User: The target is a NifU family protein from Actinomycetes.

Target sequence: MSSPAAESAVLDGAFEKFRELMASDGYALNWSLTGRNRVVVEIVAGADACADCLVPLPVMEEVMSDALERTPYTLDHVVLPGGT

Starting nanobody, numbered sequentially along the chain: EVQLVESGGGVVQPGGSLRLSCAASGFTVSDYKMSWVRQAPGKGPEWVSSISGGDGLALYADSVKGRFTISRDNSKNTLYLQMNSLRPEDTALYYCARDKRDNPFIVSPEHFDHSSQGTLVTVSS

Predicted structure:
């Protein structure tokens, strides 16, 4: 395992393009670790963003899992706005 | 004036293939996120596939992944949906739409600023 700063750099780099795209439309993309190498990605809709306008959860999870493919991390799950 | 004109629908047997076309005028198709949406009889709209502007990231609904391919031809300013291994549940009106935003993860019709009228695909034996 790398240091916490190195782990954050890897995960921030993996999600950087998606975080930027999400932010431009009023969504925040947050990640957290839930185990040794397991990542949870949370999408939060801001006040003006549509909570139910995103791709279905399985599609989002596939894309986020693919983003981690070349890292030592595995996607645990994604949390979408609107509680699914 | 922005226009989207679709074609290629029809009746096909299960297991068959069709290619839908969506000819664009008034804008360059590769500059925008473009989507295919379908609506089965008595159902609401279902997002099928999108291709992002610029880099061409393609996303698919799970129900069509591996069977359908979205693409575009810049020389003809045309969006395509290649549909293989068709099933009766693919029967629907299919239409294409232009999105006013680049975010590949947004699929709601409220973000479409133009759409075609639709072409009927019927999959039946």
């Amino acid at each position: 395992m790398s240091s916490p700063a190195a782990e954050s750099a890897v995960l921030d780099g993996a999600f950087e393009k998606f975080r930027e795209l999400m932010a431009s439309d009023g969504y925040a993309l947050n990640w957290s670790l839930t185990g040794r190498n397991r990542v949870v990605v949370e999408i939060v809709a801001g006040a003006d963003a549509c909570a139910d306008c995103l791709v279905p959860l399985p599609v989002m999870e596939e894309v986020m899992s693919d983003a981690l493919e070349r890292t030592p991390y595995t996607l645990d799950h994604v949390v979408l706005p609107g509680g699914t | 004036e922005v226009q989207l004109v679709e074609s290629g629908g029809g009746v096909v047997q299960p297991g068959g293939s069709l290619r839908l076309s969506c000819a664009a005028s008034g804008f360059t198709v590769s500059d925008y996120k473009m989507s295919w949406v379908r609506q089965a009889p008595g159902k609401g709209p279902e997002w099928v596939s999108s291709i992002s502007g610029g880099d061409g990231l393609a996303l698919y609904a799970d129900s069509v992944k591996g069977r359908f391919t979205i693409s575009r031809d810049n020389s003809k300013n045309t969006l395509y949906l290649q549909m293989n291994s068709l099933r009766p549940e693919d029967t629907a009106l299919y239409y294409c739409a232009r999105d006013k935003r680049d975010n590949p993860f947004i699929v709601s019709p409220e973000h479409f600023d133009h759409s075609s009228q639709g072409t009927l695909v019927t999959v039946s034996s």

However plausible, the structures and binding effects here are all computed, not measured.

What happens with Lys33Thr + Arg101Ser in the binder?

Advisor: Lys33 has no steady target contact, while Arg101 lies against target Asp25 and forms a salt bridge with it. The pair is predicted to be beneficial, and this candidate becomes the parent sequence. Thr33 also lacks a steady contact, and Ser101 only grazes Asp25. A small side chain may suit this loop, but the contacts do not explain the gain.

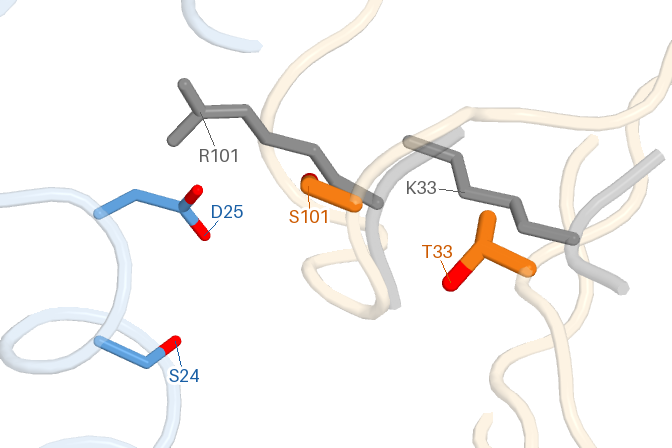
Arg101Ser and Lys33Thr with target Ser24 and Asp25, showing old side chains in gray, new ones in orange and target residues in blue. The close-ups each come from a single predicted structure, whose polar contacts are dashed; the discussion ignores those that don't recur across predictions.

User: What about Thr33Val + Phe105Leu?

Advisor: Thr33 makes no lasting contact. Phe105 sits among target Phe18, Met22, Met60 and Val63, with a backbone hydrogen bond to target Val55. The candidate ranks better and becomes the parent sequence. Leu105 keeps those contacts, as suits a hydrophobic patch, and Val33 adds none. Binder Asn103 stops packing against target Asp25, and binder Asp102 now lies near that like charge. None of this explains the improvement, and neither change can be credited alone.

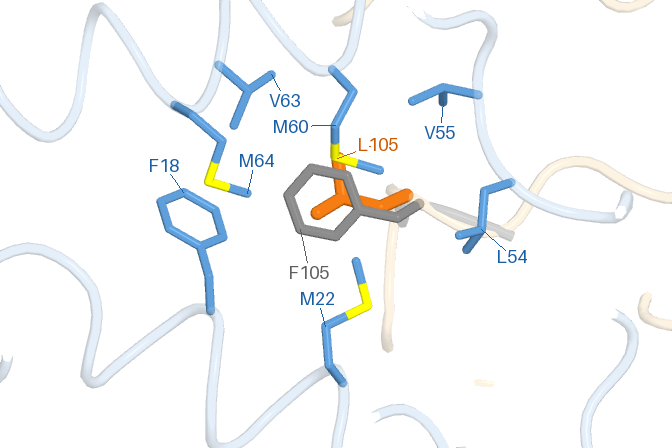
Phe105Leu among target Phe18, Met22, Val55, Met60 and Val63.

User: And Ser101Arg + Asp102Lys?

Advisor: In the parent sequence, Ser101 hydrogen-bonds to target Asp25, and Asp102 sits near the same acid. The pair is predicted to be neutral and is not kept. Arg101 restores the salt bridge, and Lys102 brushes target Leu21. The charges look better matched, but the cost of shedding water may offset the attraction.

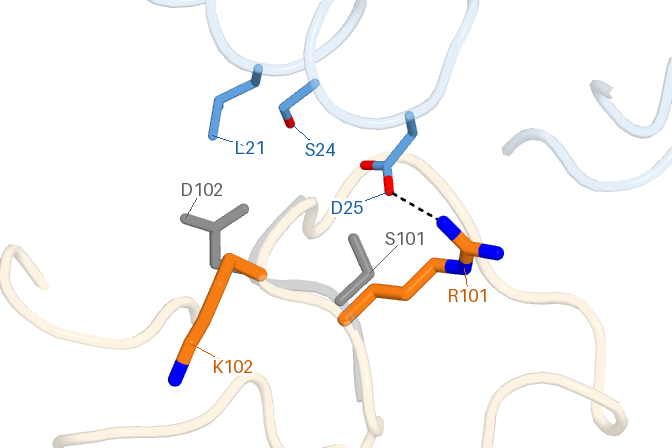
Ser101Arg and Asp102Lys beside target Leu21, Ser24 and Asp25.

User: How does Asp55Leu + Ile106Tyr fare?

Advisor: Binder Asp55 forms a salt bridge with target Lys17, and Ile106 rests on target Asp25 and Tyr27. Predicted affinity decreases, so the parent sequence stays. Leu55 touches target Lys17 and Phe18, and Tyr106 extends its contacts to target Cys53 and Leu54. The extra packing may not repay losing both the salt bridge and binder Asn103's hydrogen bond to the target Leu21 backbone.

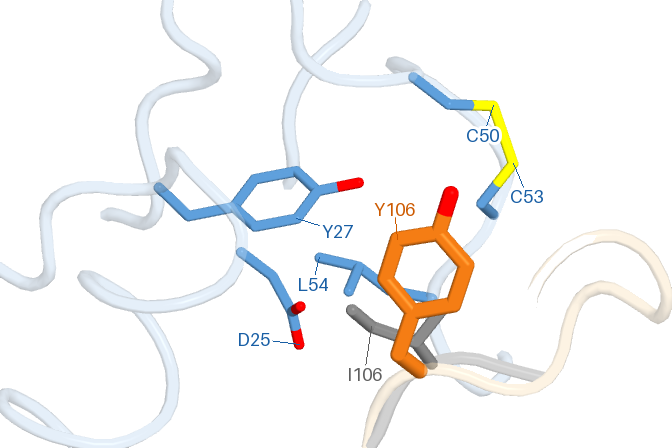
Ile106Tyr with target Asp25, Tyr27, Cys53 and Leu54.

User: What does Leu59Ile + Ser101Asn do?

Advisor: Leu59 lightly touches target Val55, Val59 and Val63, and Ser101 bonds to target Asp25. This candidate ranks worse. Ile59 loses touch with Val59, Asn101 keeps the hydrogen bond, and binder Asp62 comes near target Glu62. That repulsion or the larger residue at 101 could be responsible.

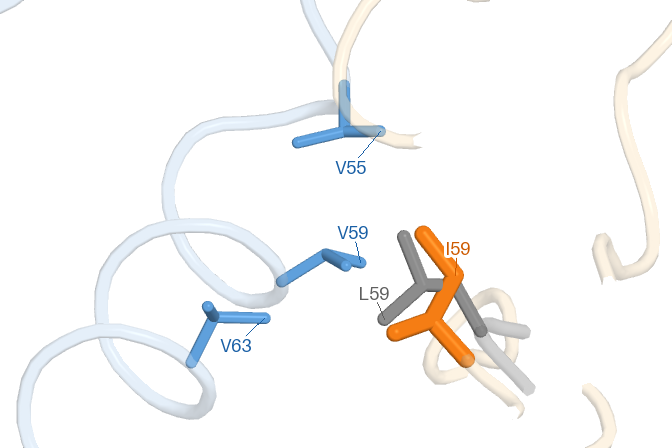
Leu59Ile facing target Val55, Val59 and Val63.

User: And Leu59Ile + Asp102Met?

Advisor: Leu59 skims those same valines, and Asp102 lies near target Asp25. The ranking is about unchanged, and neither change is kept. Met102 grazes target Leu21, while Ile59 and binder Asp62 behave as before. This suggests Asn101 caused the previous loss, unless Met102 masks a cost of Ile59.

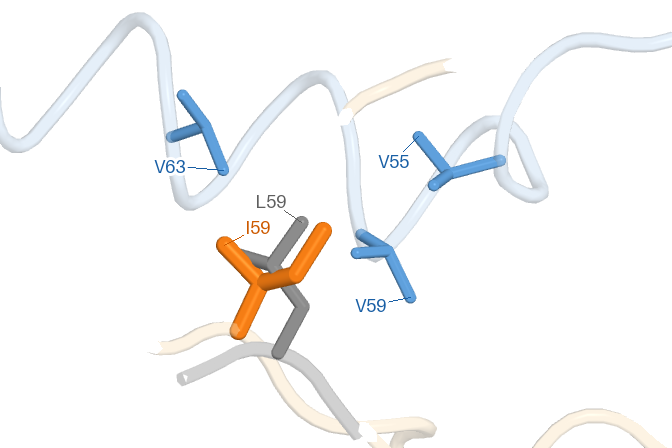
Leu59Ile beside target Val55, Val59 and Val63.

User: What about Val29Phe + Ser108Gly?

Advisor: Val29 has no steady contact. Ser108 rests against target Cys53, and their backbones share a hydrogen bond. Predicted affinity holds level, so the parent sequence stands. Phe29 finds no partner, and Gly108 keeps the bond without the packing, suggesting that the serine side chain contributes little.

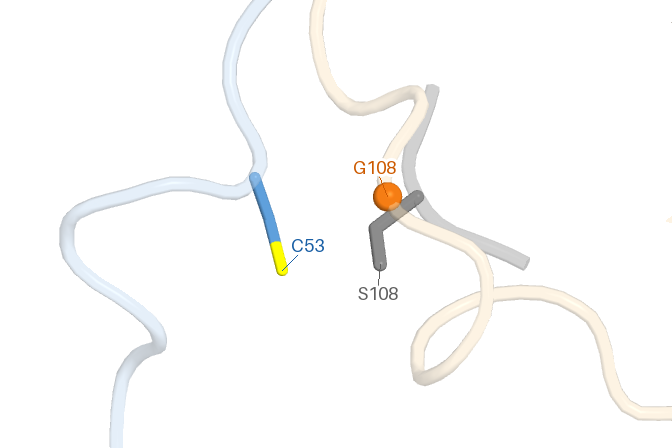
Ser108Gly next to target Cys53.

User: How does Leu105Ile + Ser108Tyr rank?

Advisor: Leu105 occupies the hydrophobic patch around target Phe18, and Ser108 holds target Cys53. The candidate ranks far worse. No reliable bound structure emerges, so its contacts are unknown. Isoleucine's branching near the backbone may fit the patch poorly, or tyrosine may crowd Cys53.

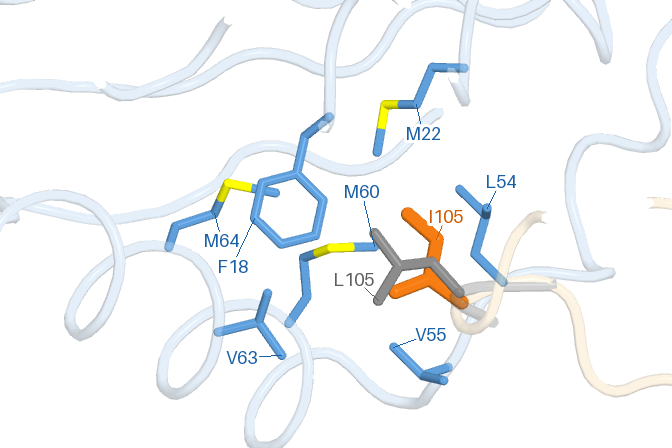
Leu105Ile with target Phe18, Met22, Met60 and Val63.

User: What happens with Leu57Phe + Ser108Gly?

Advisor: Leu57 makes no regular contact, while Ser108 touches and bonds to target Cys53. The changes are predicted to be neutral and are not carried forward. Phe57 gains no contact, and Gly108 again preserves the backbone bond. Binder Glu110 and His111 gain contacts with target Cys50 and Cys53, respectively, perhaps balancing the loss of binder Asp55's salt bridge.

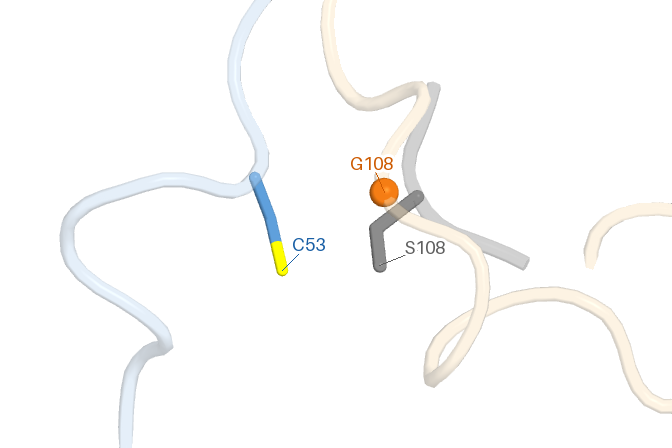
Ser108Gly alongside target Cys53.

User: And Leu105Ile + Val107His?

Advisor: Leu105 sits in the hydrophobic patch. Val107 leans on target Val55 and makes a backbone hydrogen bond to target Cys53. The calculation strongly disfavors the pair and cannot place the binder with confidence. Ile105 is now common to two large losses, although polar histidine may also be a poor neighbor for Val55.

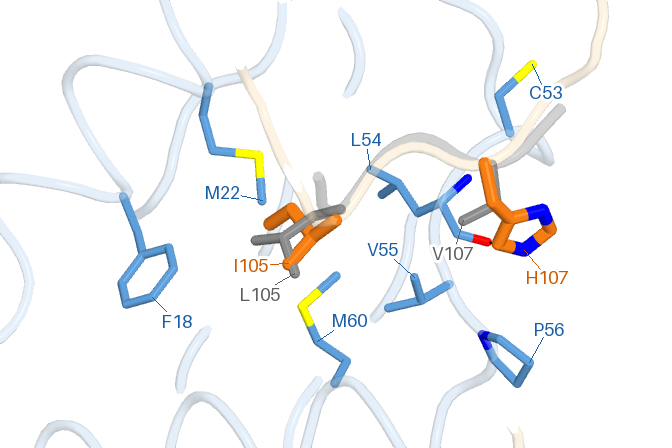
Leu105Ile and Val107His with target Phe18, Met22, Cys53 and Val55.

User: What does Ser108Phe + Glu110Val do?

Advisor: Both original residues lie against target Cys53. Predicted affinity decreases sharply. Phe108 retains the packing and backbone bond, while Val110 hardly reaches Cys53. These modest differences do not explain so large a drop, though an aromatic ring at 108 may strain the loop.

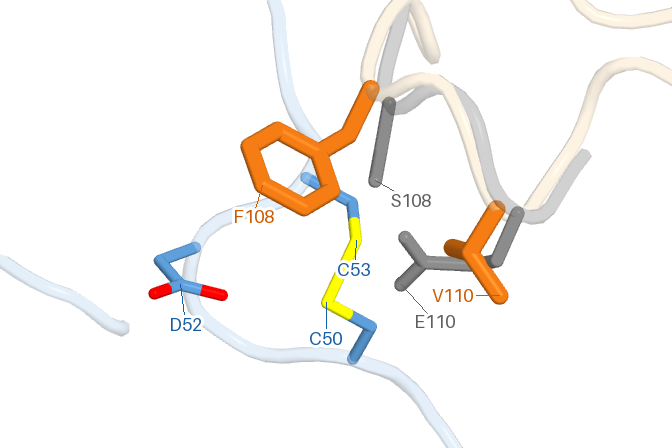
Ser108Phe and Glu110Val near target Cys50, Asp52 and Cys53.

User: What about Leu105Glu + Val107Leu?

Advisor: Leu105 contacts the hydrophobic patch, and Val107 contacts target Cys53 and Val55. The pair is predicted to be highly deleterious. There is no dependable model of the complex, but burying glutamate's charge among nonpolar side chains is a likely cause. The effect of Leu107 cannot be separated.

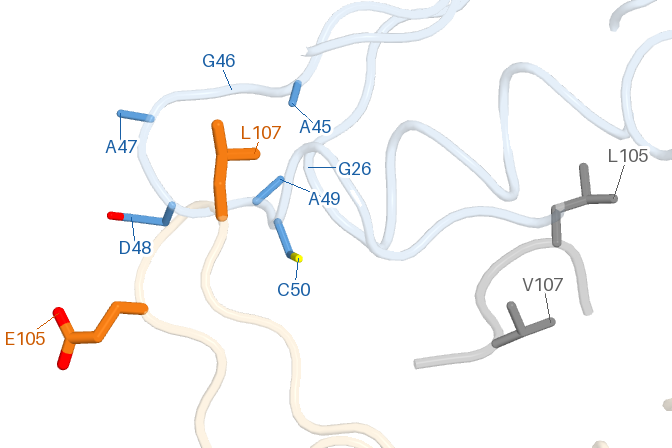
Leu105Glu and Val107Leu overlaid on the parent sequence's pose, with target Gly26 and Ala45 through Cys50.

User: How does Ser101Lys + Asn103Leu fare?

Advisor: Ser101 and Asn103 both hydrogen-bond to target Asp25. Asn103 also rests on target Leu21 and bonds to its backbone. This candidate ranks much worse, with no trustworthy binding arrangement. Leucine cannot make the amide's hydrogen bonds, and 101 has already tolerated a long, positive arginine, so Asn103Leu is the likelier cause.

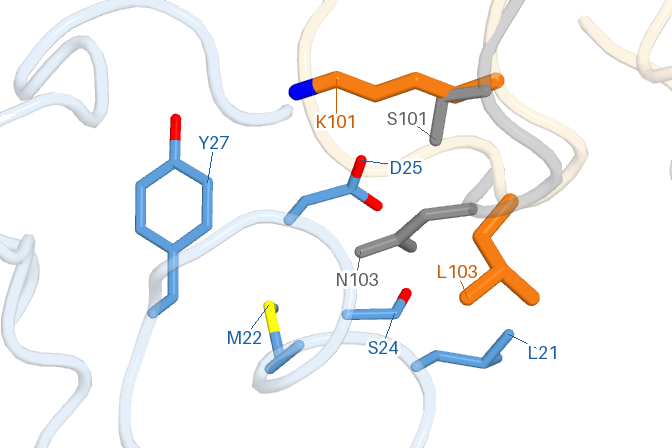
Asn103Leu and Ser101Lys overlaid on the parent sequence's pose, with target Leu21, Met22 and Asp25.

User: And Asp102Ile + Ile106Arg?

Advisor: Asp102 is near target Asp25, and Ile106 touches that residue and target Tyr27. The calculation shows no clear preference, so the parent sequence remains. Ile102 meets target Leu21 and Ser24, and binder Pro104 also gains contact with Leu21. Arg106 forms a salt bridge with Asp25 and reaches target Cys53 but leaves Tyr27, so gains and losses may cancel.

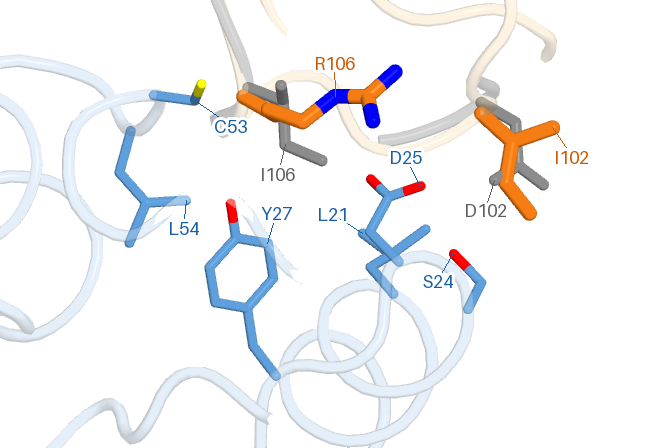
Ile106Arg and Asp102Ile with target Leu21, Ser24, Asp25, Tyr27 and Cys53.

User: What happens with Asn103Tyr + Glu110Phe?

Advisor: Asn103 links target Leu21 and Asp25, and Glu110 rests on target Cys53. Predicted affinity decreases steeply, and the binder's placement is uncertain. Tyrosine is probably too large to reproduce asparagine's hydrogen bonds, although Phe110 may contribute.

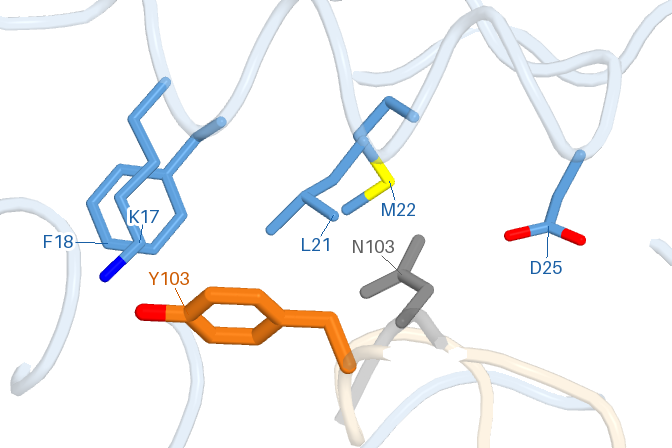
Asn103Tyr overlaid on the parent sequence's pose, with target Phe18, Leu21, Met22 and Asp25.

User: And Asn103Tyr + Leu105Phe?

Advisor: Asn103 makes those same bonds, beside Leu105 in the hydrophobic patch. The pair is heavily disfavored by the calculation, again without a reliable complex. Since phenylalanine fits at 105 in the starting sequence, suspicion falls mainly on Tyr103.

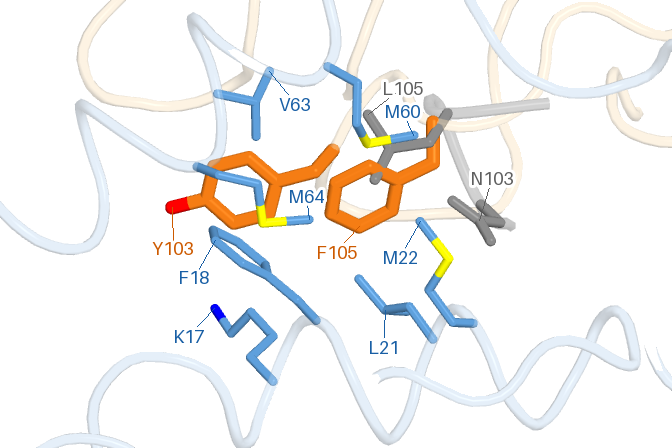
Leu105Phe and Asn103Tyr with target Phe18, Leu21, Met22, Met60 and Val63.

User: What about Ser101Gln + Val107Met?

Advisor: Ser101 bonds to target Asp25, while Val107 touches target Val55 and bonds to target Cys53. The candidate ranks far worse. Gln101 loses the hydrogen bond, whereas Met107 keeps valine's contacts and adds target Leu54. The lost bond may matter, and flexible methionine may brace the loop less well than branched valine.

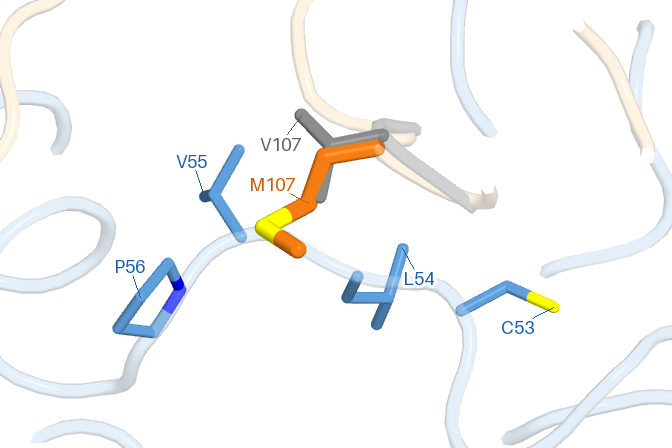
Val107Met against target Cys53, Leu54, Val55 and Pro56.

User: What does Ser108Trp + Glu110Met do?

Advisor: Ser108 and Glu110 both touch target Cys53. Replacing them is predicted to be deleterious. Trp108 maintains the backbone bond and packing, but Met110 has no steady contact. Bulk at 108 or the loss of glutamate at 110 could account for the decline.

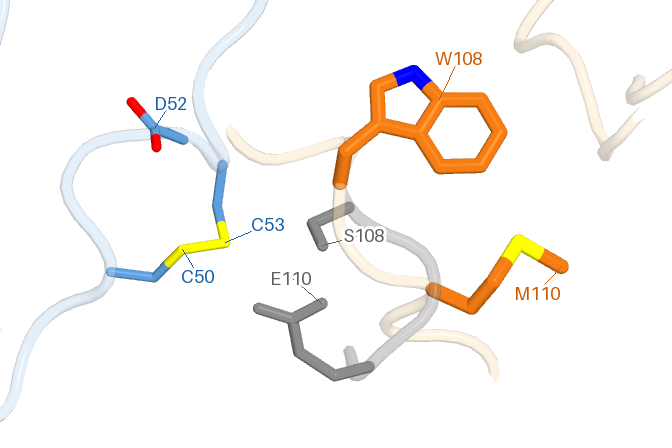
Ser108Trp and Glu110Met near target Cys50, Asp52 and Cys53.

User: How does Leu105Phe + Val107Ile fare?

Advisor: Leu105 sits in the hydrophobic patch, and Val107 contacts target Cys53 and Val55. Predicted affinity increases, making this the parent sequence. Phe105 retains leucine's contacts, while Ile107 retains valine's and adds target Leu54. Binder Asp102 is also no longer close to target Asp25. Methionine reaches Leu54 too, so isoleucine's advantage may be combining that reach with valine-like branching, though neither change is tested alone.

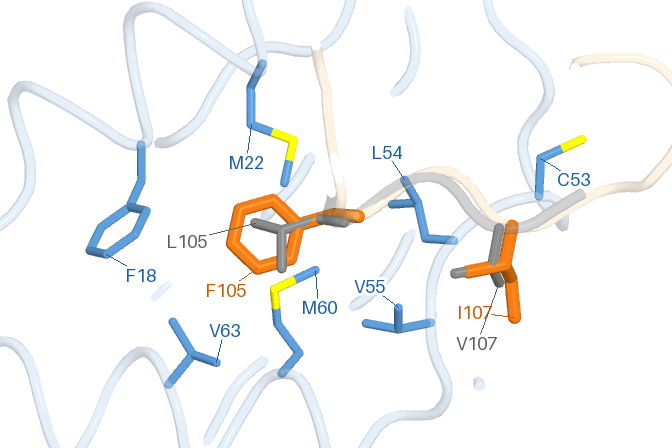
Leu105Phe and Val107Ile with target Phe18, Met22, Cys53, Leu54, Val55 and Met60.

User: Which sequence ranks best overall?

Advisor: The best is that last candidate: EVQLVESGGGVVQPGGSLRLSCAASGFTVSDYVMSWVRQAPGKGPEWVSSISGGDGLALYADSVKGRFTISRDNSKNTLYLQMNSLRPEDTALYYCARDKSDNPFIISPEHFDHSSQGTLVTVSS

It carries Lys33Val + Arg101Ser + Val107Ile, with position 105 back at phenylalanine. It ranks far better than the start, and its predicted interface is moderately confident.

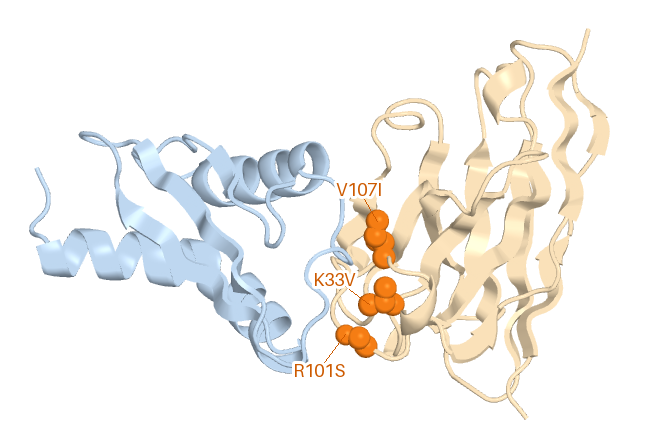
The final complex, with the target pale blue, the binder pale orange and side chains differing from the start as orange spheres.

User: What does this target want from a binder?

Advisor: The predictions favor a binder loop with phenylalanine or leucine at 105, set against target Phe18, Met22, Met60 and Val63. Backbone hydrogen bonds run from 105 to target Val55, and from 107 and 108 to target Cys53. The preferred side chains are isoleucine or valine at 107, serine or glycine at 108, and asparagine at 103 for bonding to the target Leu21 backbone.

Around this core, the best model places binder Ser101 and Ile106 at target Asp25 and binder Trp47 on target Val55, Pro56 and Val59. Salt bridges join binder Asp55 to target Lys17 and binder Lys65 to target Glu62. Binder position 102 appears tolerant.

Because the changes come in pairs, individual blame is an inference. Still, the predictions disfavor candidates with isoleucine or glutamate at 105, leucine or tyrosine at 103, histidine, leucine or methionine at 107, or an aromatic ring at 108.